Minibinder design against the PHF5-like protein of Giardia intestinalis

The target was the PHF5-like protein from Giardia intestinalis; the sequence used may be one domain of it. Proteins of this family are small, cysteine-rich parts of the splicing machinery. The binder was a 67-residue minibinder.

Target sequence: MNSLQVCRGYTGSFVGHVCSSCEGRCVSCEASERGAASCRVAQICRVCSQRPRRACVLCGLPGTTLAYYCERCVMLEKDRDGCPVRISE

Starting design: SPRRNVAIIRNYVRKAQRDIKYASVNVVEQLIEILEEIRETTTDLEILREAIELIRLLREILARLQQ

In silico complex, binder last:
Amino acid sequence: MNSLQVCRGYTGSFVGHVCSSCEGRCVSCEASERGAASCRVAQICRVCSQRPRRACVLCGLPGTTLAYYCERCVMLEKDRDGCPVRISE
Amino acid sequence: SPRRNVAIIRNYVRKAQRDIKYASVNVVEQLIEILEEIRETTTDLEILREAIELIRLLREILARLQQ
Repeated sequence: MNSLQVCRGYTGSFVGHVCSSCEGRCVSCEASERGAASCRVAQICRVCSQRPRRACVLCGLPGTTLAYYCERCVMLEKDRDGCPVRISE
Repeated sequence: SPRRNVAIIRNYVRKAQRDIKYASVNVVEQLIEILEEIRETTTDLEILREAIELIRLLREILARLQQ
């Protein structure tokens, strides 16, 4: 098991993605969302946007589903904490 | 998942229509690209109709952002 850290680089204008096994999970708290109402599309930094095409924010596998923050995390301003991409060390 | 992407993008459009400051040019352009891919690949007629509608709405939002 690699220790995963969160990038926290300056979030740019690039949208993030999640793979099929991470779909429905908030990129901050990882809680499963029953509905998509009041979610916010997650943005990632330029460096992370240059990873392999549409690498999952949470696990790094390829994905085509948009990454998002759940409503609770948006209210707590977690979407302002920098790039949410998980990085292996 | 095309269905999840359409739902997420629909919510984005709804919020941007209520408050244009919610939207940004770069995000809108990327969402249009994603919808164009869905339009070209989906076999679900309802998803296709949703994608076409959302592309039109996002282009309207993009025009407002660039004024």

The structures and the binding outcomes on this page were all computed; no affinity was measured at the bench for any of them.

In its modelled pose, the starting design met the target with two helices and the loop between them. Along helix 1, the binder's Ile8 and Ile9 lay against the target's Leu66, Asn5 hydrogen-bonded to the backbone of Thr64 and Leu66, and Arg4 formed a salt bridge with Glu23. On helix 2, Gln30 hydrogen-bonded to the backbone of Ser13 and Val15, Leu31 and Ile34 also reached Leu66, and Glu37 paired with Arg53 and Arg54. The target surface was therefore mixed: a greasy centre around Leu66, exposed backbone to either side, and charged residues at the rim. Each candidate below carried replacements made on the baseline, meaning the best design up to that point.

The first candidate was K15L + S24N. In helix 1, Lys15 touched the target's Ser38 and hydrogen-bonded to the backbone of Cys39; Ser24, in the loop, only grazed Gln43. Predicted affinity class for K15L + S24N: improved. It became the baseline. Leu15 kept just a light contact with Arg40, while Asn24 hydrogen-bonded to Ser13. Asn26 lost its own hydrogen bond to Ser13, and Val27 moved against that residue. Asn24's longer polar side chain may have helped, but the pair was not separated.

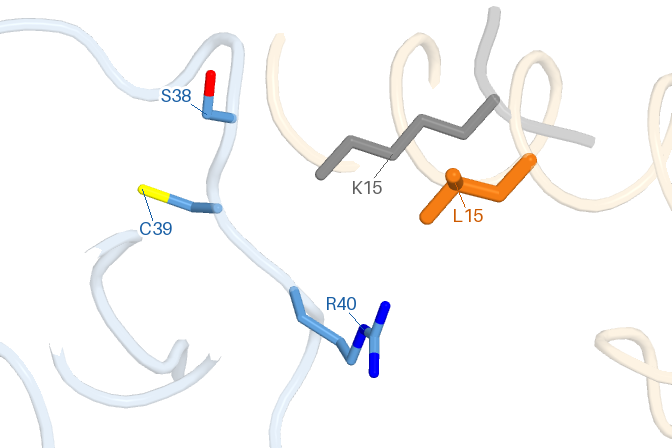
Close-up of K15L, with the old side chain in gray, the new one in orange and the target's Ser38, Cys39 and Arg40 in blue. Here and below, any dashes link polar atoms that lie close in one sampled model; some don't hold up in repeat predictions, and the text doesn't count them.

Next came I8M + V27I. Ile8 in helix 1 rested on the target's Val41, Leu66 and Tyr68, and Val27 in helix 2 on Ser13 and Gln43. Adding I8M + V27I to the binder was predicted to make binding weaker, so the baseline stayed. Met8 kept its neighbors and added Ser38; Ile27 kept its own and added Phe14 and Val15. Asn5 lost touch with Thr65. The contacts do not explain the result, since the replaced residues touched more of the target than before.

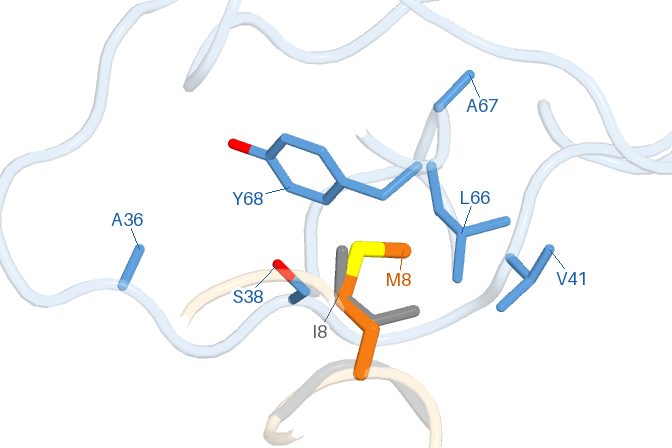
Close-up of I8M beside the target's Ala36, Ser38, Val41, Leu66, Ala67 and Tyr68.

N11P + E29K followed. Asn11 in helix 1 touched the target's Ala37 and hydrogen-bonded to the backbone of Cys39, while Glu29 in helix 2 had no steady contact. Seemingly, the predicted affinity of the N11P + E29K variant was higher than that of the baseline, and it took over as the new one. Pro11 stayed against Ala37 without the hydrogen bond, and Lys29 still touched nothing steadily. A nonpolar residue suits alanine, which may be part of the reason, but the contacts account for little of the gain.

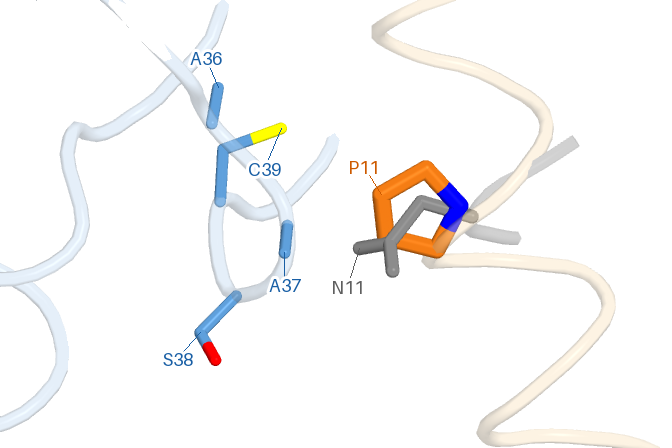
Close-up of N11P beside the target's Ala36, Ala37, Ser38 and Cys39.

The candidate Y12V + Q30S changed both helices. Tyr12 in helix 1 lay on the target's Val41; Gln30 in helix 2 touched Val15 and hydrogen-bonded to the backbone of Ser13 and Val15. Judged against the baseline, Y12V + Q30S was predicted to confer far weaker binding, and it was dropped. Val12 only brushed Val41, and Ser30 kept Val15 but neither hydrogen bond. Val27 gained Val15, whereas Ile8 lost Val41, Pro11 lost Ala37 and Asn24 lost its bond to Ser13. Both new side chains were smaller, and probably reached too little of the surface.

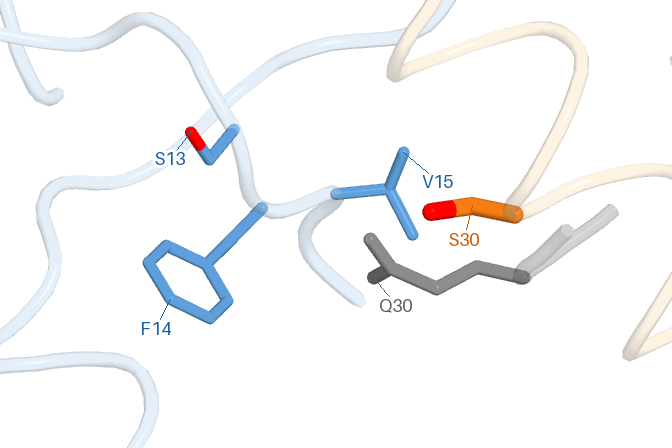
Close-up of Q30S beside the target's Ser13, Phe14 and Val15.

R4V + E33Y altered two charged positions. Arg4, near the start of helix 1, touched the target's Glu23 and Thr65 and formed a salt bridge with Glu23; Glu33 in helix 2 paired with Arg53. With R4V + E33Y in the binder, predicted affinity for the target fell, and the baseline was kept. Val4 still touched Glu23 and Thr65, Tyr33 made slight contact with Arg54, and Ser1 picked up a hydrogen bond to Glu23. The likely reason is charge: neither new side chain could form a salt bridge.

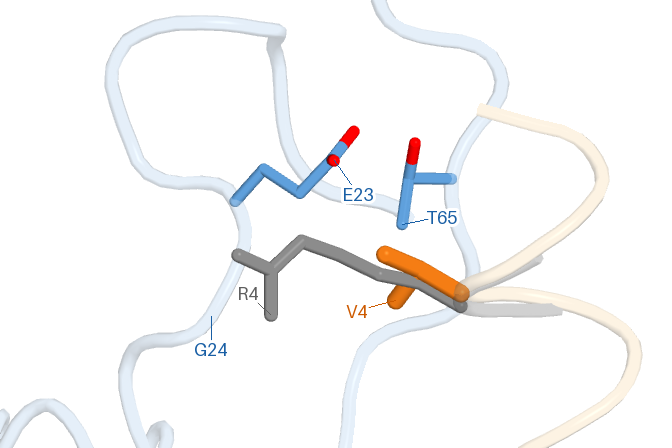
Close-up of R4V beside the target's Glu23, Gly24 and Thr65.

In A7V + I8F, both replacements were in helix 1. Ala7 had only a fleeting contact with the target's Cys39, and Ile8 sat on Val41, Leu66 and Tyr68. The A7V + I8F variant looked, by prediction, like a worse binder than the baseline, which remained in place. Val7 lightly met Ala36. Phe8 held Leu66 and Tyr68 and gained Cys39, but lost Val41, as did Tyr12. Asn24 exchanged its bond to Ser13 for one to the backbone of Gly12, and Val27 exchanged Gln43 for Val15. The bulk of phenylalanine may have disturbed the fit.

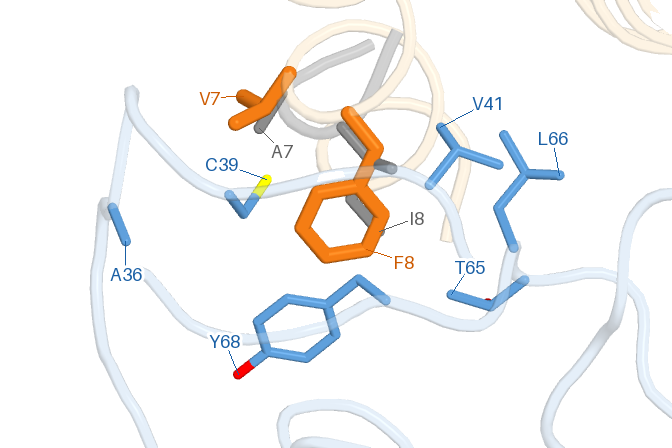
Close-up of I8F and A7V beside the target's Ala36, Cys39, Val41, Thr65, Leu66 and Tyr68.

V27P + Q30G fell on helix 2. Val27 touched the target's Ser13 and Gln43; Gln30 touched Val15 and hydrogen-bonded to the backbone of Ser13 and Val15. Predicted affinity class for V27P + Q30G: severely compromised. The baseline did not change. Pro27 spread over Gly12, Ser13, Phe14 and Gln43, but Gly30 had no steady contact. New contacts from Ser1 to Glu23, Leu31 to Val15 and Glu33 to Arg54 came alongside losses at Pro11, Asn24 and Asn26. Glycine has no side chain with which to replace glutamine's hydrogen bonds, a probable part of the cost.

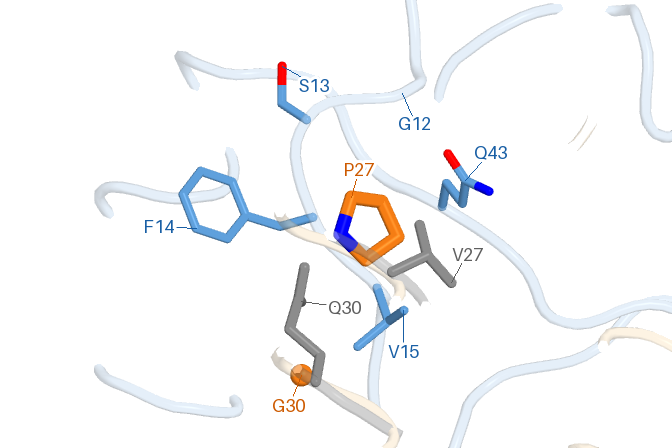
Close-up of V27P and Q30G beside the target's Gly12, Ser13, Phe14, Val15 and Gln43.

The candidate N5Y + P11L returned to helix 1. Asn5 touched the target's Leu66 and hydrogen-bonded to the backbone of Thr64 and Leu66, and Pro11 rested on Ala37. Adding N5Y + P11L to the binder was predicted to make binding much weaker, so it was not carried forward. Tyr5 hydrogen-bonded to His17 and touched Thr64, Thr65 and Leu66 as well, but the bonds to the backbone were gone. Leu11 scarcely met Ala37. Arg4, Leu15 and Val27 each gained a contact, while Ile8 lost Val41 and Tyr68 and Ser1 lost its backbone bond to Thr65. Tyrosine's size may have forced these shifts.

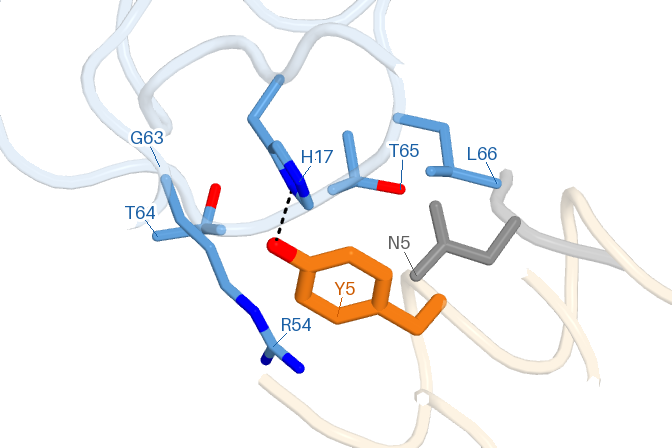
Close-up of N5Y beside the target's His17, Arg54, Gly63, Thr64, Thr65 and Leu66.

I8W + V27T touched both helices. Ile8 lay on the target's Val41, Leu66 and Tyr68, and Val27 on Ser13 and Gln43. Seemingly, the predicted affinity of the I8W + V27T variant was far lower than the baseline's, and the baseline stood. The model did not place this binder reliably, so no contacts can be described for Trp8 or Thr27. Tryptophan is much larger than isoleucine and may not have fitted, though the pair leaves that open.

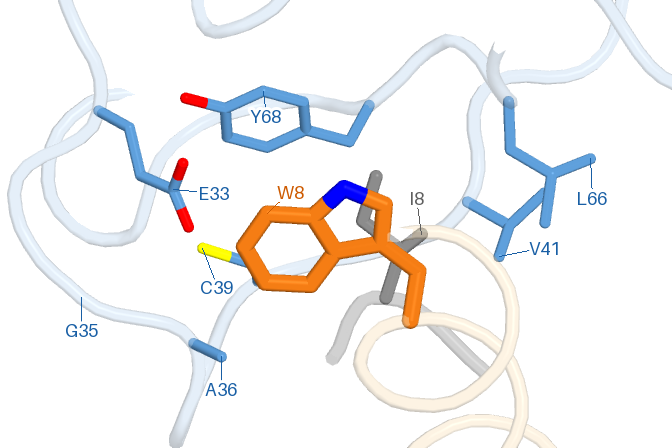
Close-up of I8W beside the target's Glu33, Gly35, Ala36, Cys39, Val41, Leu66 and Tyr68.

S1R + V27Y came next. Ser1, in the leading loop, made a hydrogen bond from its backbone to the target's Thr65, and Val27 touched Ser13 and Gln43. Judged against the baseline, S1R + V27Y was predicted to confer much diminished binding, and it was set aside. Again the modelled placement was too uncertain to read contacts for either new residue. Tyrosine is far bulkier than valine, which is one possible reason; the effect of Arg1 cannot be told apart from it.

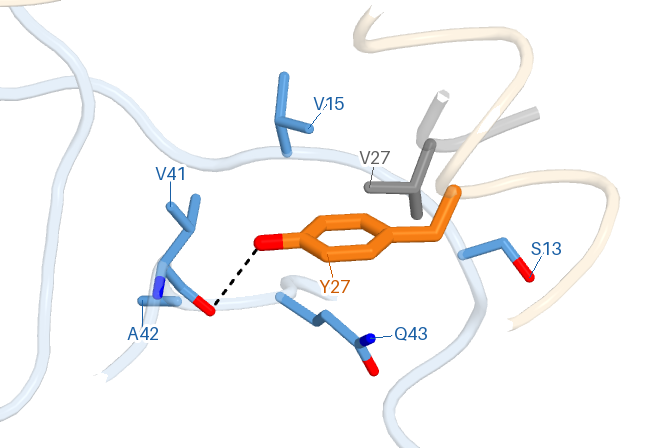
Close-up of V27Y beside the target's Ser13, Val15, Val41, Ala42 and Gln43.

P11E + V27I combined a new charge with a slightly larger greasy side chain. Pro11 in helix 1 touched the target's Ala37, and Val27 in helix 2 touched Ser13 and Gln43. With P11E + V27I in the binder, predicted affinity for the target fell, and the baseline held its place. Glu11 met Ser38 and Cys39 instead of Ala37, and Ile27 reached Phe14 and Val15 in addition to its old neighbors. The salt bridges from Arg4 to Glu23 and from Glu33 to Arg53 both disappeared, which may explain the drop.

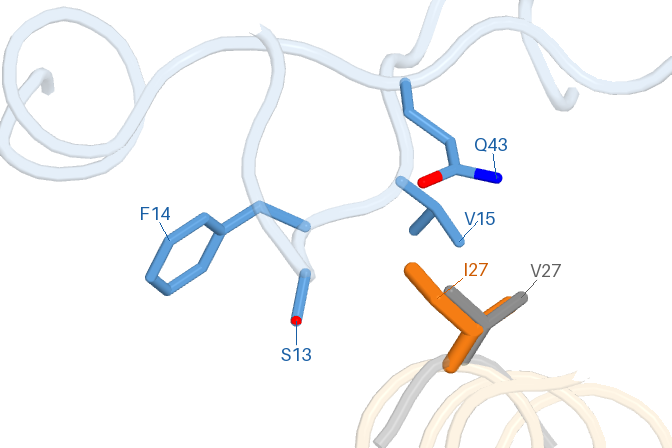
Close-up of V27I beside the target's Ser13, Phe14, Val15 and Gln43.

V27E + I34L put both replacements in helix 2. Val27 touched the target's Ser13 and Gln43, and Ile34 lay on Leu66. The V27E + I34L variant looked, by prediction, like a far worse binder than the baseline, which was retained. Glu27 touched Val15 and Gln43 and hydrogen-bonded to Gln43, but left Ser13. Leu34 stayed on Leu66. Elsewhere Pro11 lost Ala37 and Asn24 its bond to Ser13. A charged side chain had no opposite charge among its contacts here, a plausible reason for the loss.

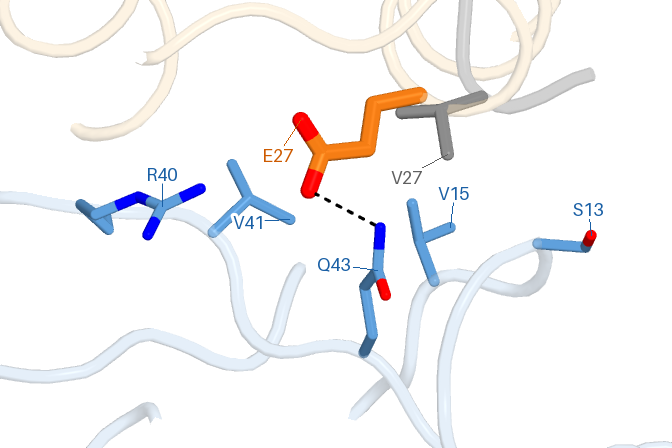
Close-up of V27E beside the target's Ser13, Val15, Arg40, Val41 and Gln43.

N5T + Q30I replaced two residues that bonded to the target's backbone: Asn5 to Thr64 and Leu66, Gln30 to Ser13 and Val15. Asn5 also touched Leu66, and Gln30 Val15. Predicted affinity class for N5T + Q30I: badly compromised. The baseline was unchanged. No trustworthy placement emerged, so the new contacts are unknown. Isoleucine's side chain cannot hydrogen-bond at all, which would be expected to hurt at position 30.

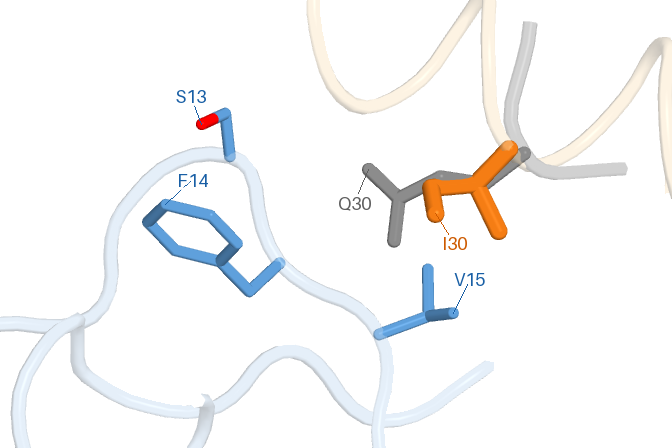
Close-up of Q30I beside the target's Ser13, Phe14 and Val15.

I8V + E33S shortened a side chain in each helix. Ile8 rested on the target's Val41, Leu66 and Tyr68, and Glu33 paired with Arg53. Adding I8V + E33S to the binder was predicted to make binding much weaker, and the baseline stayed. Val8 kept all three neighbors, but Ser33 had no steady contact. Ser1 gained a hydrogen bond to Glu23, while Arg4 lost its salt bridge there and Pro11 lost Ala37. The missing charge at position 33 is the likelier cause, though Val8 was not tested alone.

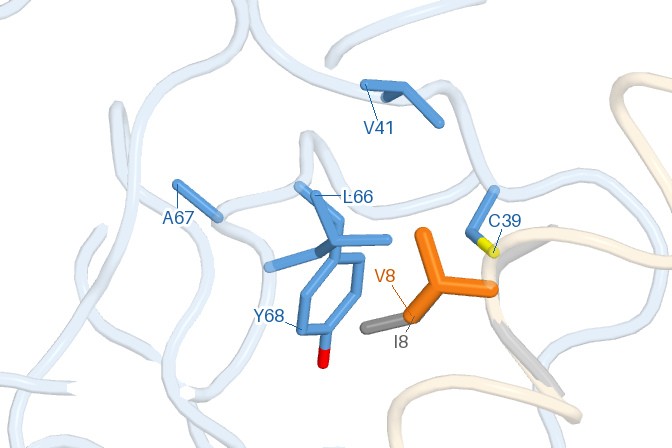
Close-up of I8V beside the target's Cys39, Val41, Leu66, Ala67 and Tyr68.

N24D + I34L joined a loop position to one in helix 2. Asn24 hydrogen-bonded to the target's Ser13, and Ile34 lay on Leu66. Seemingly, the predicted affinity of the N24D + I34L variant was higher than the baseline's, and it became the new baseline. Asp24 kept the hydrogen bond to Ser13, Leu34 kept Leu66, and Val27 added Val15. Both replacements preserved the character of the contact, polar in one case and greasy in the other, but so small a change does not explain the gain.

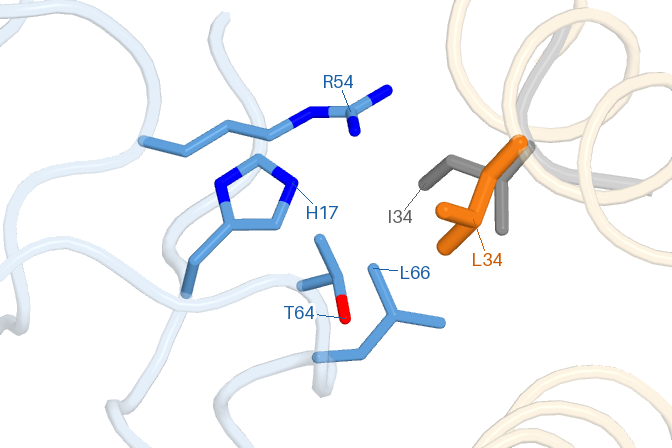
Close-up of I34L beside the target's His17, Arg54, Thr64 and Leu66.

I9L + L34W changed two residues that both lay on the target's Leu66, one in each helix. Judged against the baseline, I9L + L34W was predicted to confer far weaker binding, and it was rejected. Leu9 stayed on Leu66. Trp34 covered His17, Arg54, Thr64, Thr65 and Leu66. Ser1 and Leu31 gained contacts with Glu23 and Val15, and Asn5 traded Leu66 for Thr65, but Ile8 lost Cys39 and Val41. The bulk of tryptophan may have pushed neighboring contacts out of place.

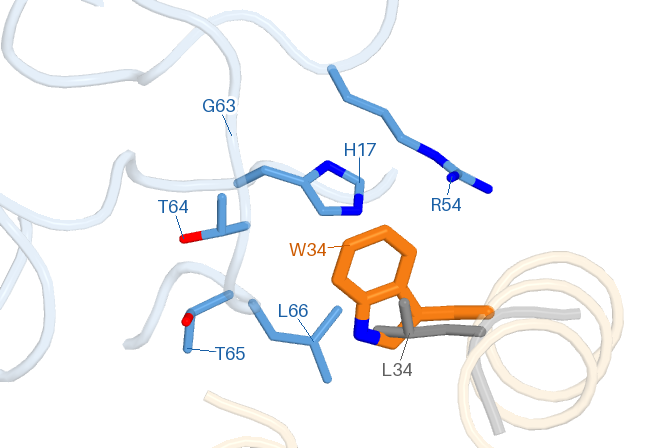
Close-up of L34W beside the target's His17, Arg54, Gly63, Thr64, Thr65 and Leu66.

N26T + E37L lay entirely in helix 2. Asn26 touched the target's Ser13, and Glu37 formed salt bridges with Arg53 and Arg54. With N26T + E37L in the binder, predicted affinity for the target fell steeply, and the baseline was kept. Thr26 still touched Ser13, but Leu37 had no steady contact. Leucine carries no charge to offer the two arginines, the most likely reason for the drop.

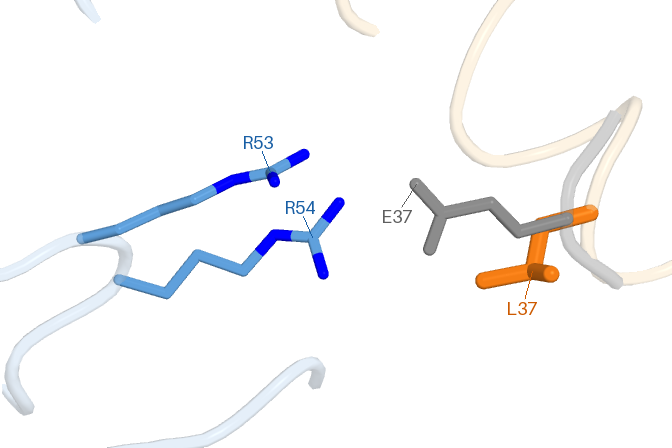
Close-up of E37L beside the target's Arg53 and Arg54.

The best design overall was therefore the baseline set by N24D + I34L. It differed from the start by N11P, K15L, S24D, E29K and I34L, and was predicted to bind far better.

Final design: SPRRNVAIIRPYVRLAQRDIKYADVNVVKQLIELLEEIRETTTDLEILREAIELIRLLREILARLQQ

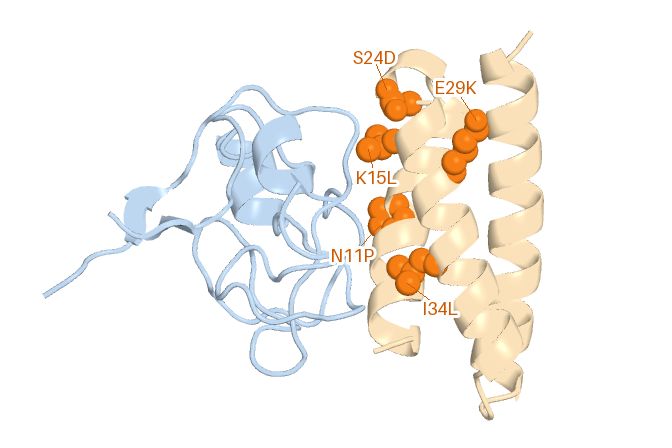
The whole final complex, with the target in pale blue, the binder in pale orange and the side chains that differ from the start shown as orange spheres.

The predictions favored a binder that matched each part of this target in kind. Around the target's Leu66, Val41 and Tyr68, they favored medium-sized greasy side chains: Ile8, Ile9, Leu31 and Leu34. At position 8, methionine, phenylalanine, tryptophan and valine all came in weaker, each with a partner replacement. Leucine at 34 appeared in one losing pair and one winning pair, so it was at least tolerated, whereas the pair with tryptophan there fared far worse.

Beside the target's Ser13, Val15 and Gln43, Val27 was best left alone: isoleucine, proline, threonine, tyrosine and glutamate all featured in weaker candidates. Gln30 and Asn5 suited exposed target backbone, and every pair that replaced either one was predicted to be far weaker. A polar residue at 24 that could bond to Ser13, asparagine or aspartate, appeared in both winning pairs that changed that position.

Acids were favored opposite the target's Arg53 and Arg54, at positions 33 and 37. Arg4 near Glu23 also seemed worth keeping, although its salt bridge was absent from the final model. Pro11 against Ala37 did better than leucine or glutamate, again with partners changed alongside.

The main things to avoid were oversized aromatic side chains in the greasy centre, lost hydrogen bonds to backbone, and uncharged residues facing the arginines. More contacts did not guarantee a better prediction. Since every candidate carried two replacements, these preferences are best treated as starting points for single-residue tests.